Substitutions in an antibody Fv against a Mucilaginibacter DUF4139 protein

The starting design was an antibody Fv whose heavy chain (HC) and light chain (LC) lay across strands and adjoining loops of a DUF4139 domain-containing protein from Mucilaginibacter. All structures and binding effects here were computed, not measured, and may be mistaken.

Target sequence: MKKYLFIALMLISRLCFSQPVDINTRPAFELKLFVSDSNFYKAAMPATSYVIQNKIIQIFPGEEIFIEADIVKDSLVNLKRVSAIVSKKKTLTISFTQISEGKAHKQMELRVSNPFSKNLEYSAQMNLMKQKRWVKTDVLPVRAGIQSFEFWPDVITTMALSDLYLKD

Starting design: VH: QVQLQQPGAELVKPGASVKLSCKASGYISPNDTMNWVKQRPGQGLEWIGNVFPFEDYSNYNEKFKNKATLTVDTSSSTAYMQLSSLTSDDSAFYYCVRAYHYVFDYWGQGTLVTVSA VL: EIVMTQAAPSVPVTPGESVSISCRSSKSLVDFFGEIYLNWFLQRPGQSPQLLIYRNDNRASGVPDRFSGSGSETAFTLRTSRVEAEDVGVYYCMQYEGKPHTFGSGTKLELK

Here is the predicted structure of the unmutated complex.
Amino acid sequence: MKKYLFIALMLISRLCFSQPVDINTRPAFELKLFVSDSNFYKAAMPATSYVIQNKIIQIFPGEEIFIEADIVKDSLVNLKRVSAIVSKKKTLTISFTQISEGKAHKQMELRVSNPFSKNLEYSAQMNLMKQKRWVKTDVLPVRAGIQSFEFWPDVITTMALSDLYLKD
Amino acid sequence: QVQLQQPGAELVKPGASVKLSCKASGYISPNDTMNWVKQRPGQGLEWIGNVFPFEDYSNYNEKFKNKATLTVDTSSSTAYMQLSSLTSDDSAFYYCVRAYHYVFDYWGQGTLVTVSA
Amino acid sequence: EIVMTQAAPSVPVTPGESVSISCRSSKSLVDFFGEIYLNWFLQRPGQSPQLLIYRNDNRASGVPDRFSGSGSETAFTLRTSRVEAEDVGVYYCMQYEGKPHTFGSGTKLELK
């Protein structure tokens, strides 16, 4: 009895000192993007949120993420990054990829799935490698129940999606 | 280098419709938009709406959604705006404008629409 | 809808003077990342509008460096440091933080 209690207390104390996993925080990483055959972009990225303030979705090249949302008056609210699709009727899948030919940049691709029965509208901003600034860009709505594809010729280091809204 | 070609003028009668064209030349990316802007003579500018060049999708200023219909013919790189039920209030210059990332950098020369009996 | 106000309908100028043109918005034009969604245009007599400044402080291609934009939140300024005769016309600000995109009423720069 006392032996097993002591072992259990030691195991509990090790669990108490472990940092909890925060699935909304991506760890620090090195972003590497092709530019041309002899050049690439490289930057050390700090740990950052997948969802900022429960309303802004941030995605880096090479990522595929799942975002659950609640619907209030056709607005997507309480955006939450999840590690797998559990509620498929309220979970968006978003992926962002660099498309290259060898080591030469060709385009960036954003894919957005819309699990809802209405068209999904959203605002998009992109951080341009050359300008090192955020710029707003036009995107098409994602048709109800469909996945959409958006392409840009720019080298884009980060995409931000916000103001997500359902419309007939 | 983008260039936008519009006819110079249209004379139309009240109650009729007119379809204005804007032919683009030069490189147009999928995320560009073709925007339409109204200017009455001697007055300011009003954004009417836009259309995507490779998709038949349009956004409208609510003020104009029952007046203007925006379309695109991708095979000819031509954007169109149809104005319906014309009145004297519709007499104006109408500009088409290419925007790349909301940078409204290329403007057509405008079409003067005159609504007169 | 975001209302854009240019309080001065005209500004008389002498060539070589520095002038400032003001524009105010009914709502902040600054996004979460600190970027400002404001453009400036010049419409010379008999011409279509021409882009001068985009994203508040970026000169468009071919625009002389005597033009600059500044401001934040709801108050914005276009400045030209040495007015030339070719600068005569109507200056418009435009916001694109939201749809519909809206323009100020314009400020006419006139020679004295």

Numbering is sequential along each chain. Antibody residues carry HC or LC, and unprefixed residues belong to the target.

The interface centered on the target stretch from Arg133 to Pro141. HC His101 and HC Tyr102 hydrogen-bonded to Thr137 and Asp138, respectively, while CDR-H2 covered Leu140. LC Phe32 and LC Phe33 rested on a largely hydrophobic patch to one side, and the light chain formed salt bridges with Arg133 and Asp138.

Trial 1 made LC Phe32→Leu/LC Phe33→Thr in CDR-L1. The first ring had touched Ile52 and Ile56, and the second Gln125, Trp134 and Ala160. The predicted effect was strongly negative, and the starting design was retained. The variant could not be placed reliably on the target. Smaller side chains may have covered the patch poorly, but neither substitution could be blamed individually.

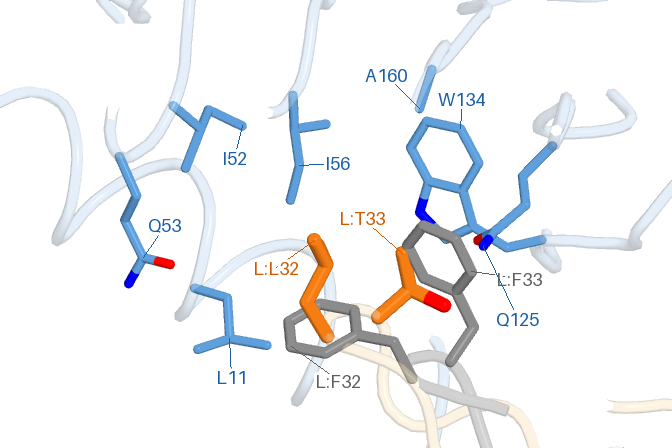
LC Phe32→Leu/LC Phe33→Thr near Ile52, Ile56, Gln125 and Trp134, with old side chains gray, new ones orange and target residues blue. Dashes in these pictures mark polar contacts in a single prediction; the description keeps to bonds found in a majority of the models.

Trial 2 combined HC Asn31→Trp/HC Phe52→Ala. The CDR-H1 asparagine had hydrogen-bonded to Glu150, Trp152 and the Asp138 backbone, and the CDR-H2 phenylalanine had lain along Asp138, Val139 and Leu140. The pair was predicted to destabilize the complex severely and was dropped. No dependable bound arrangement emerged. Crowding a polar site with an indole, removing a broad packing surface, or both could have been responsible.

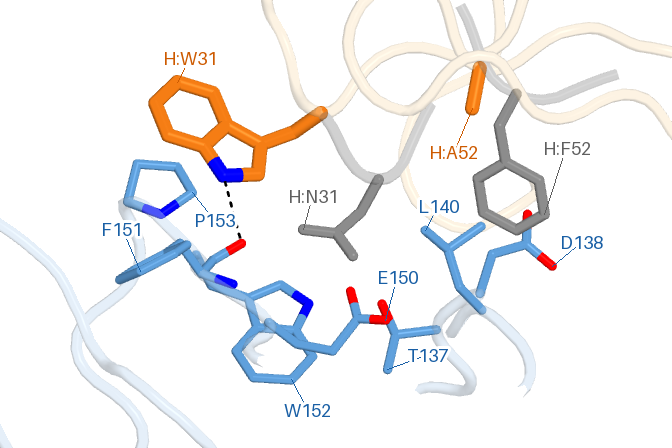
HC Asn31→Trp/HC Phe52→Ala beside Asp138, Leu140, Glu150 and Trp152.

Trial 3 introduced LC Glu97→Trp in CDR-L3, where the glutamate had hydrogen-bonded to Lys136 through its own backbone. The substitution was expected to help, and this became the best design so far. Tryptophan made the same backbone bond and no new contact, so the contacts did not explain the gain.

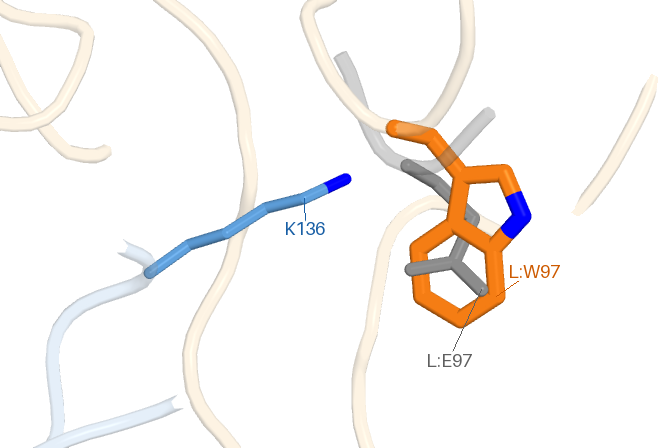
LC Glu97→Trp next to Lys136.

Trial 4 tested LC Phe32→Val, replacing the ring that lay against Ile52 and Ile56. It was expected to hurt badly and was not kept. Valine still reached Ile56 but no longer Ile52, suggesting that a short, branched side chain covered too little of this hydrophobic surface.

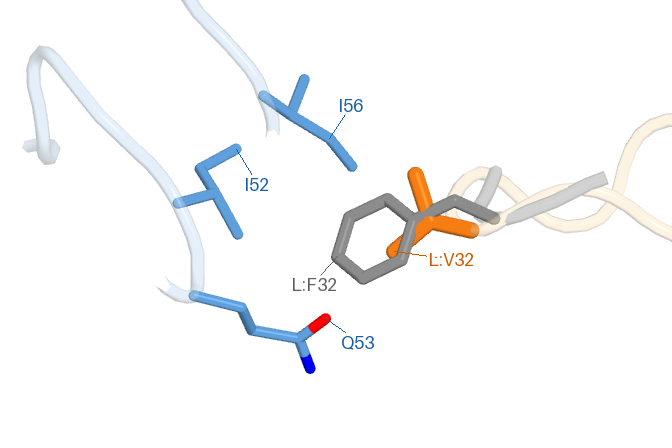
LC Phe32→Val with Ile52, Gln53 and Ile56.

Trial 5 made HC Glu55→Tyr in CDR-H2, where glutamate had rested against Leu140. Predicted binding was essentially unchanged, so glutamate stayed. Tyrosine also touched Leu140, while elsewhere the backbone of LC Tyr96 lost its hydrogen bond to Lys136. The ring had apparently found no additional partner in this setting.

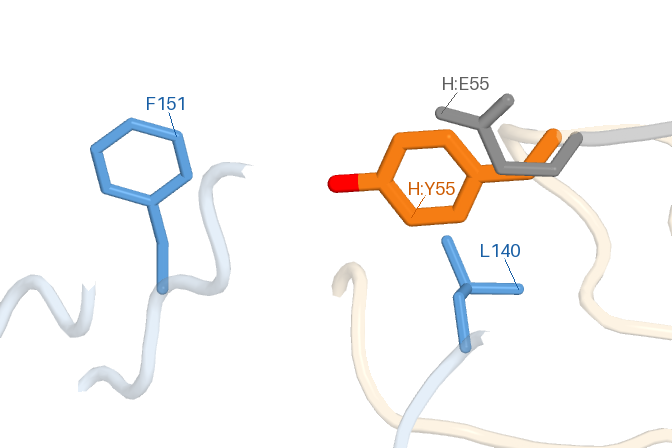
HC Glu55→Tyr near Leu140 and Phe151.

Trial 6 paired LC Asp31→Ser/LC Phe32→Ile. The aspartate had hydrogen-bonded to Gln125, and the phenylalanine had spanned Ile52 and Ile56. The predicted effect was negative, and both were discarded. Serine only grazed Gln125, and isoleucine met Ile56 alone. Either the missing hydrogen bond or the reduced hydrophobic coverage could have contributed.

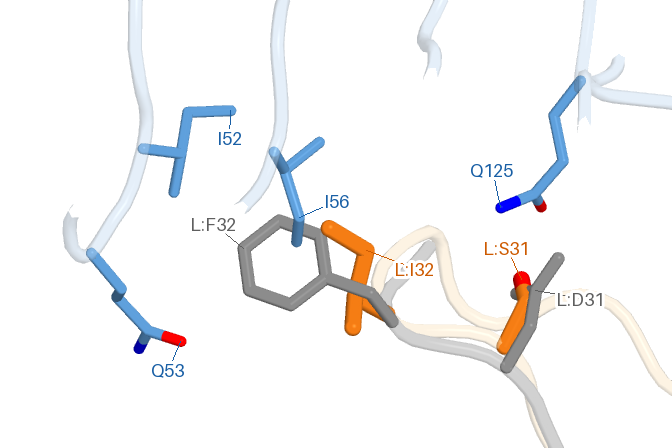
LC Asp31→Ser/LC Phe32→Ile beside Ile52, Ile56 and Gln125.

Trial 7 placed HC Tyr102→Lys in CDR-H3. Tyrosine had lain over Lys136, Thr137 and Asp138 and hydrogen-bonded to the last of these. The change was predicted to destabilize the complex and was rejected. Lysine touched the same residues and formed a salt bridge with Asp138, which also gained a hydrogen bond from HC Thr33. However, HC His101 lost its bonds to Thr137 and Asp154, and LC Tyr96 its backbone bond to Lys136. The new charge pair seemed insufficient to offset losing the ring and disturbing its neighbors.

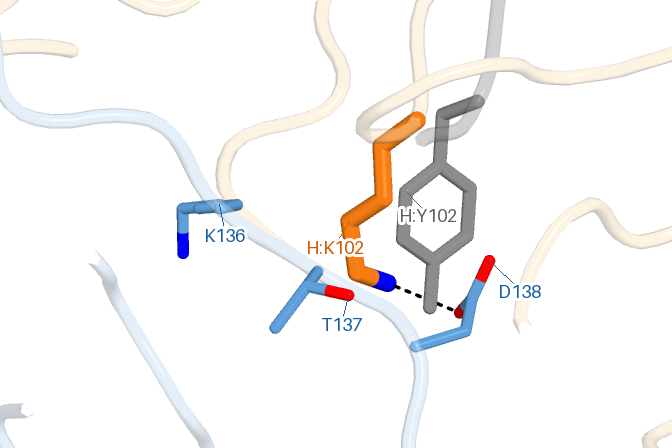
HC Tyr102→Lys over Lys136, Thr137 and Asp138.

Trial 8 tried HC Asn31→Gln/HC His101→Asn. In the best design so far, the asparagine leaned on Trp152 and hydrogen-bonded to it and to the Phe151 backbone. The histidine touched Met126 and Val135 and bonded to Thr137 and Asp154. The predicted effect was about neutral, and the pair was not adopted. HC Gln31 bonded to Glu150 and stayed against Trp152, while HC Asn101 kept the Thr137 bond and Val135 contact. These amides appeared to be adequate replacements, although opposing effects could have canceled.

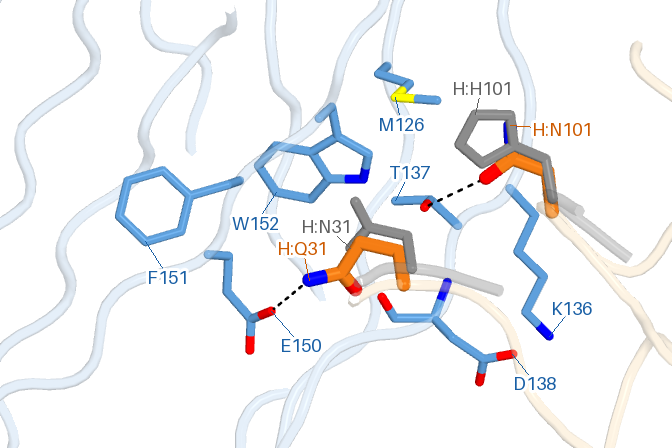
HC Asn31→Gln/HC His101→Asn among Met126, Thr137, Glu150 and Trp152.

Trial 9 combined HC His101→Asn/HC Tyr102→Phe. Histidine had contacted Met126, Val135, Thr137 and Asp154, and tyrosine had covered Lys136 through Asp138 with a hydrogen bond to the aspartate. The pair was predicted to stabilize the complex and was carried forward with LC Trp97. Asparagine held the Thr137 bond, and phenylalanine preserved the packing without bonding to Asp138. Elsewhere HC Pro30 came against Phe151, and HC Tyr100 against Trp152 and Pro153. The slimmer pair may have let the heavy chain settle closer, though neither substitution was tested alone.

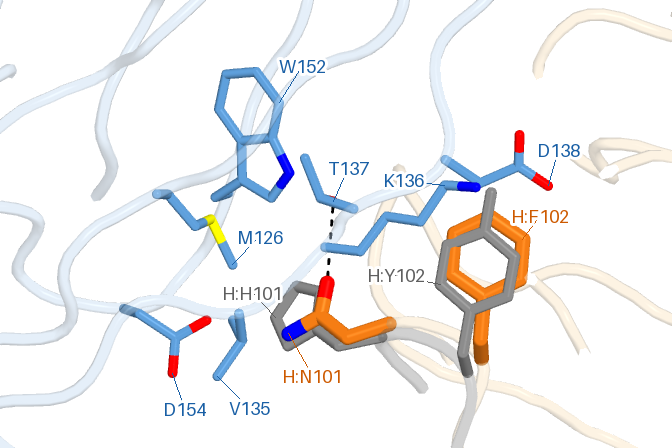
HC His101→Asn/HC Tyr102→Phe near Val135, Lys136, Thr137 and Asp138.

Trial 10 made HC Asn50→Asp at a CDR-H2 position that had only brushed Asp138. The predicted effect was sharply negative, and asparagine was retained. The variant's position on the target was uncertain. A plausible cause was repulsion between the new carboxylate and Asp138, since like charges need not touch to interfere.

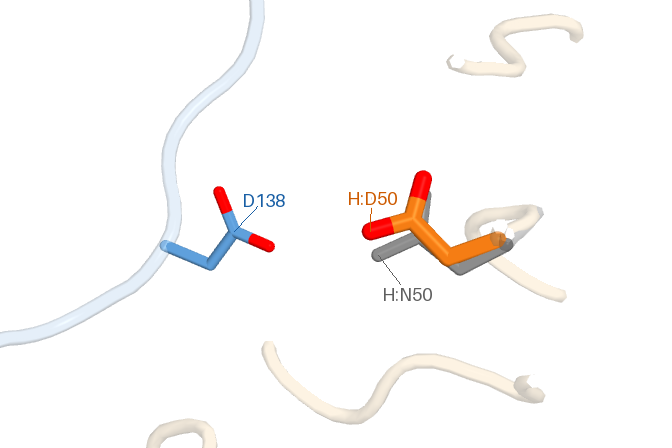
HC Asn50→Asp near Asp138, with the variant superimposed on the earlier design's pose.

Trial 11 introduced LC Phe33→Leu/LC Arg55→Met. Phenylalanine had contacted Gln125, Trp134 and Ala160, and the CDR-L2 arginine had rested on Val135. Together they were expected to hurt, and neither was kept. Leucine retained Gln125 and Trp134 but missed Ala160, while methionine touched Arg133 and Val135. LC Phe32 picked up Gln125 and Ala160 and left Ile52, as though filling the space vacated by its neighbor. That rearrangement may have been costly, as may the removal of arginine.

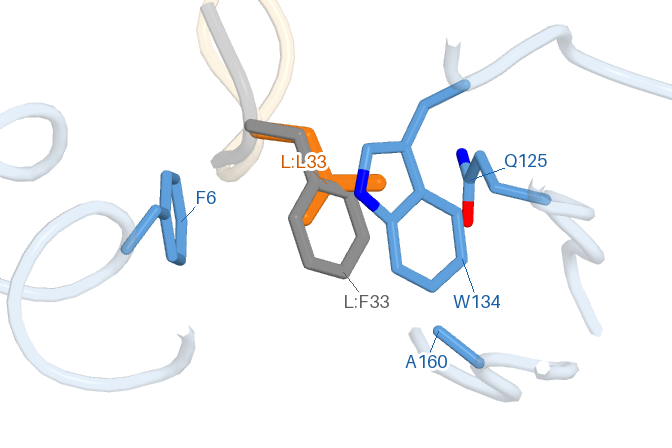
LC Phe33→Leu beside Gln125, Trp134 and Ala160.

Trial 12 tested HC Pro30→Phe/LC Phe32→Met. The proline had touched Phe151, and the phenylalanine Ile52 and Ile56. Little change in binding was predicted, so the best design so far stood. HC Phe30 reached Leu140 and Glu150 as well as Phe151, whereas LC Met32 kept only Ile56. Added heavy-chain packing might have balanced a light-chain loss, or flexible methionine might simply have suited the patch better than branched residues did.

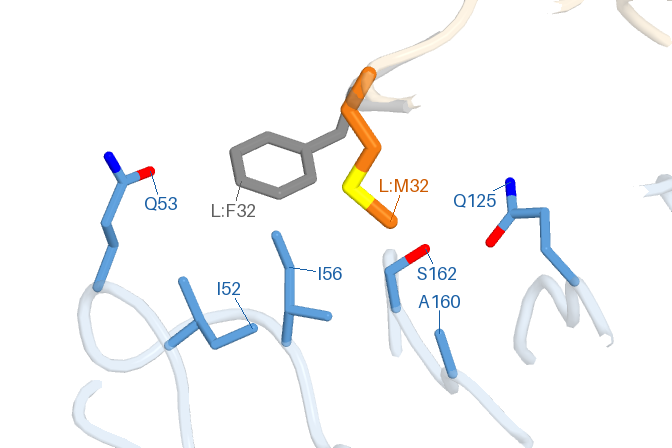
LC Phe32→Met with Ile52, Ile56, Gln125 and Ala160.

Trial 13 paired HC Asn101→Gln/LC Phe33→Met. Asparagine had hydrogen-bonded to Thr137, and the ring had sat against Gln125, Trp134 and Ala160. The combination was predicted to destabilize the complex greatly and was set aside. With no trustworthy placement, new contacts could not be assigned. The longer amide may have fitted poorly at Thr137, or methionine may have been a poor substitute for a flat ring beside Trp134.

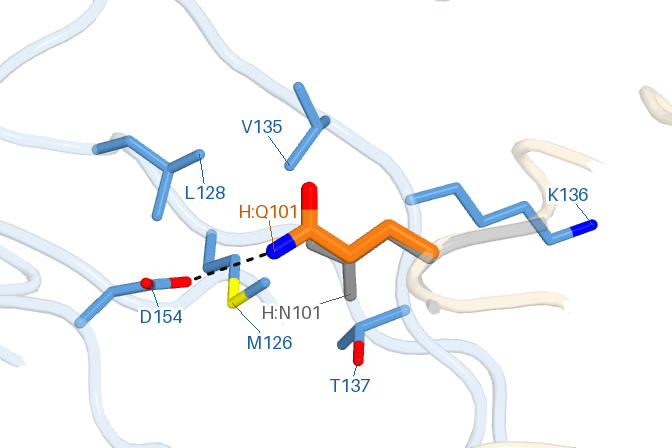
HC Asn101→Gln near Met126, Val135, Thr137 and Asp154.

Trial 14 made LC Trp97→Phe, where tryptophan's contact had been a hydrogen bond from its backbone to Lys136. The substitution was expected to hurt, so tryptophan remained. The backbone bond survived, but HC Ser29 left Pro153, HC Pro30 left Phe151, and LC Asn58 lost a hydrogen bond to Arg133. Meanwhile HC Tyr57 gained a bond to Glu121, and LC Glu35 came against Arg133. These scattered changes suggested an influence on how the whole Fv sat, with no local explanation.

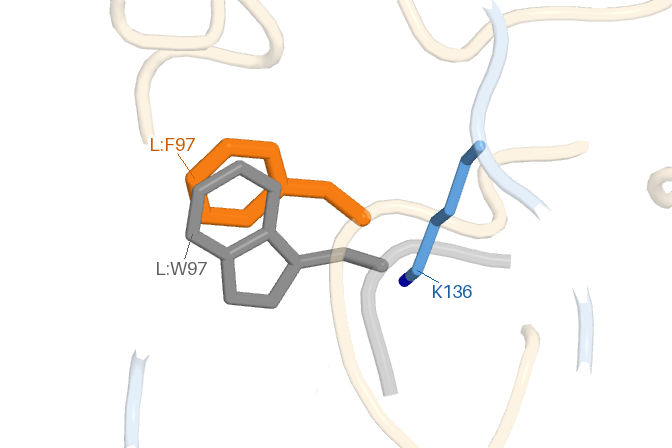
LC Trp97→Phe next to Lys136.

Trial 15 combined HC Asn31→Gln/HC Glu55→Tyr. Asparagine had touched Trp152 and hydrogen-bonded to Glu150 and the Asp138 backbone, and glutamate had touched Leu140. The predicted effect was positive, and both were kept. Glutamine preserved those contacts and added Phe151. Tyrosine lay against Leu140 and Glu150 and bonded to the Phe151 backbone, although HC Thr33 lost contact with Asp138. Both substitutions had appeared in neutral trials, so their longer reach probably paid off only together or alongside the altered CDR-H3.

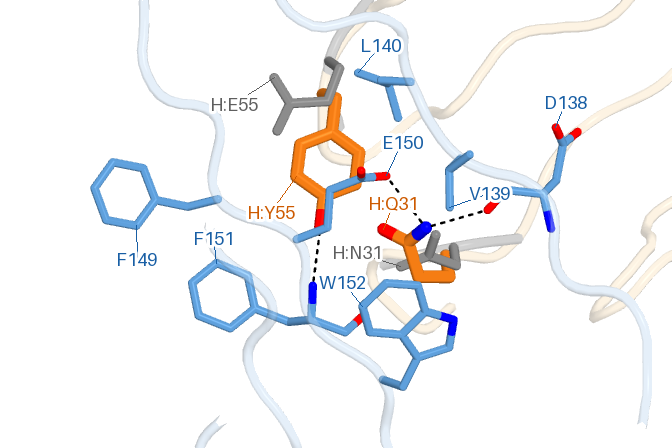
HC Asn31→Gln/HC Glu55→Tyr among Asp138, Leu140, Glu150, Phe151 and Trp152.

The design from trial 15 was the best overall, carrying HC Asn31→Gln/HC Glu55→Tyr/HC His101→Asn/HC Tyr102→Phe/LC Glu97→Trp. Its predicted improvement over the start was large, and its interface was modeled with confidence.

Final design: VH: QVQLQQPGAELVKPGASVKLSCKASGYISPQDTMNWVKQRPGQGLEWIGNVFPFYDYSNYNEKFKNKATLTVDTSSSTAYMQLSSLTSDDSAFYYCVRAYNFVFDYWGQGTLVTVSA VL: EIVMTQAAPSVPVTPGESVSISCRSSKSLVDFFGEIYLNWFLQRPGQSPQLLIYRNDNRASGVPDRFSGSGSETAFTLRTSRVEAEDVGVYYCMQYWGKPHTFGSGTKLELK

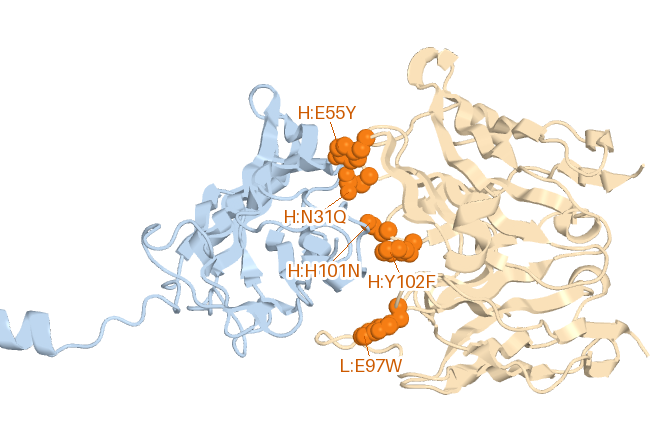
The whole final complex, with the target pale blue, the antibody pale orange and side chains that differ from the start as orange spheres.

At the center of this site, the predictions favored an aromatic ring at HC 102 over Lys136 through Asp138, with a compact hydrogen-bonding residue at HC 101 for Thr137. Toward Leu140, Glu150 and Phe151, they favored glutamine at HC 31 together with tyrosine at HC 55. On the light chain, they supported keeping phenylalanines at LC 32 and LC 33 for the patch around Ile52, Ile56 and Trp134, and preferred tryptophan at LC 97 for reasons that remained unclear. HC Phe52 along Asp138 through Leu140 also carried the modeled interface, as did salt bridges from LC Glu35 and LC Asp57 to Arg133 and from LC Lys99 to Asp138, though none was tested alone. The predictions argued against small or branched replacements for the CDR-L1 rings, an acid at HC 50, lysine at HC 102, and a bulky HC 31 combined with a truncated HC 52.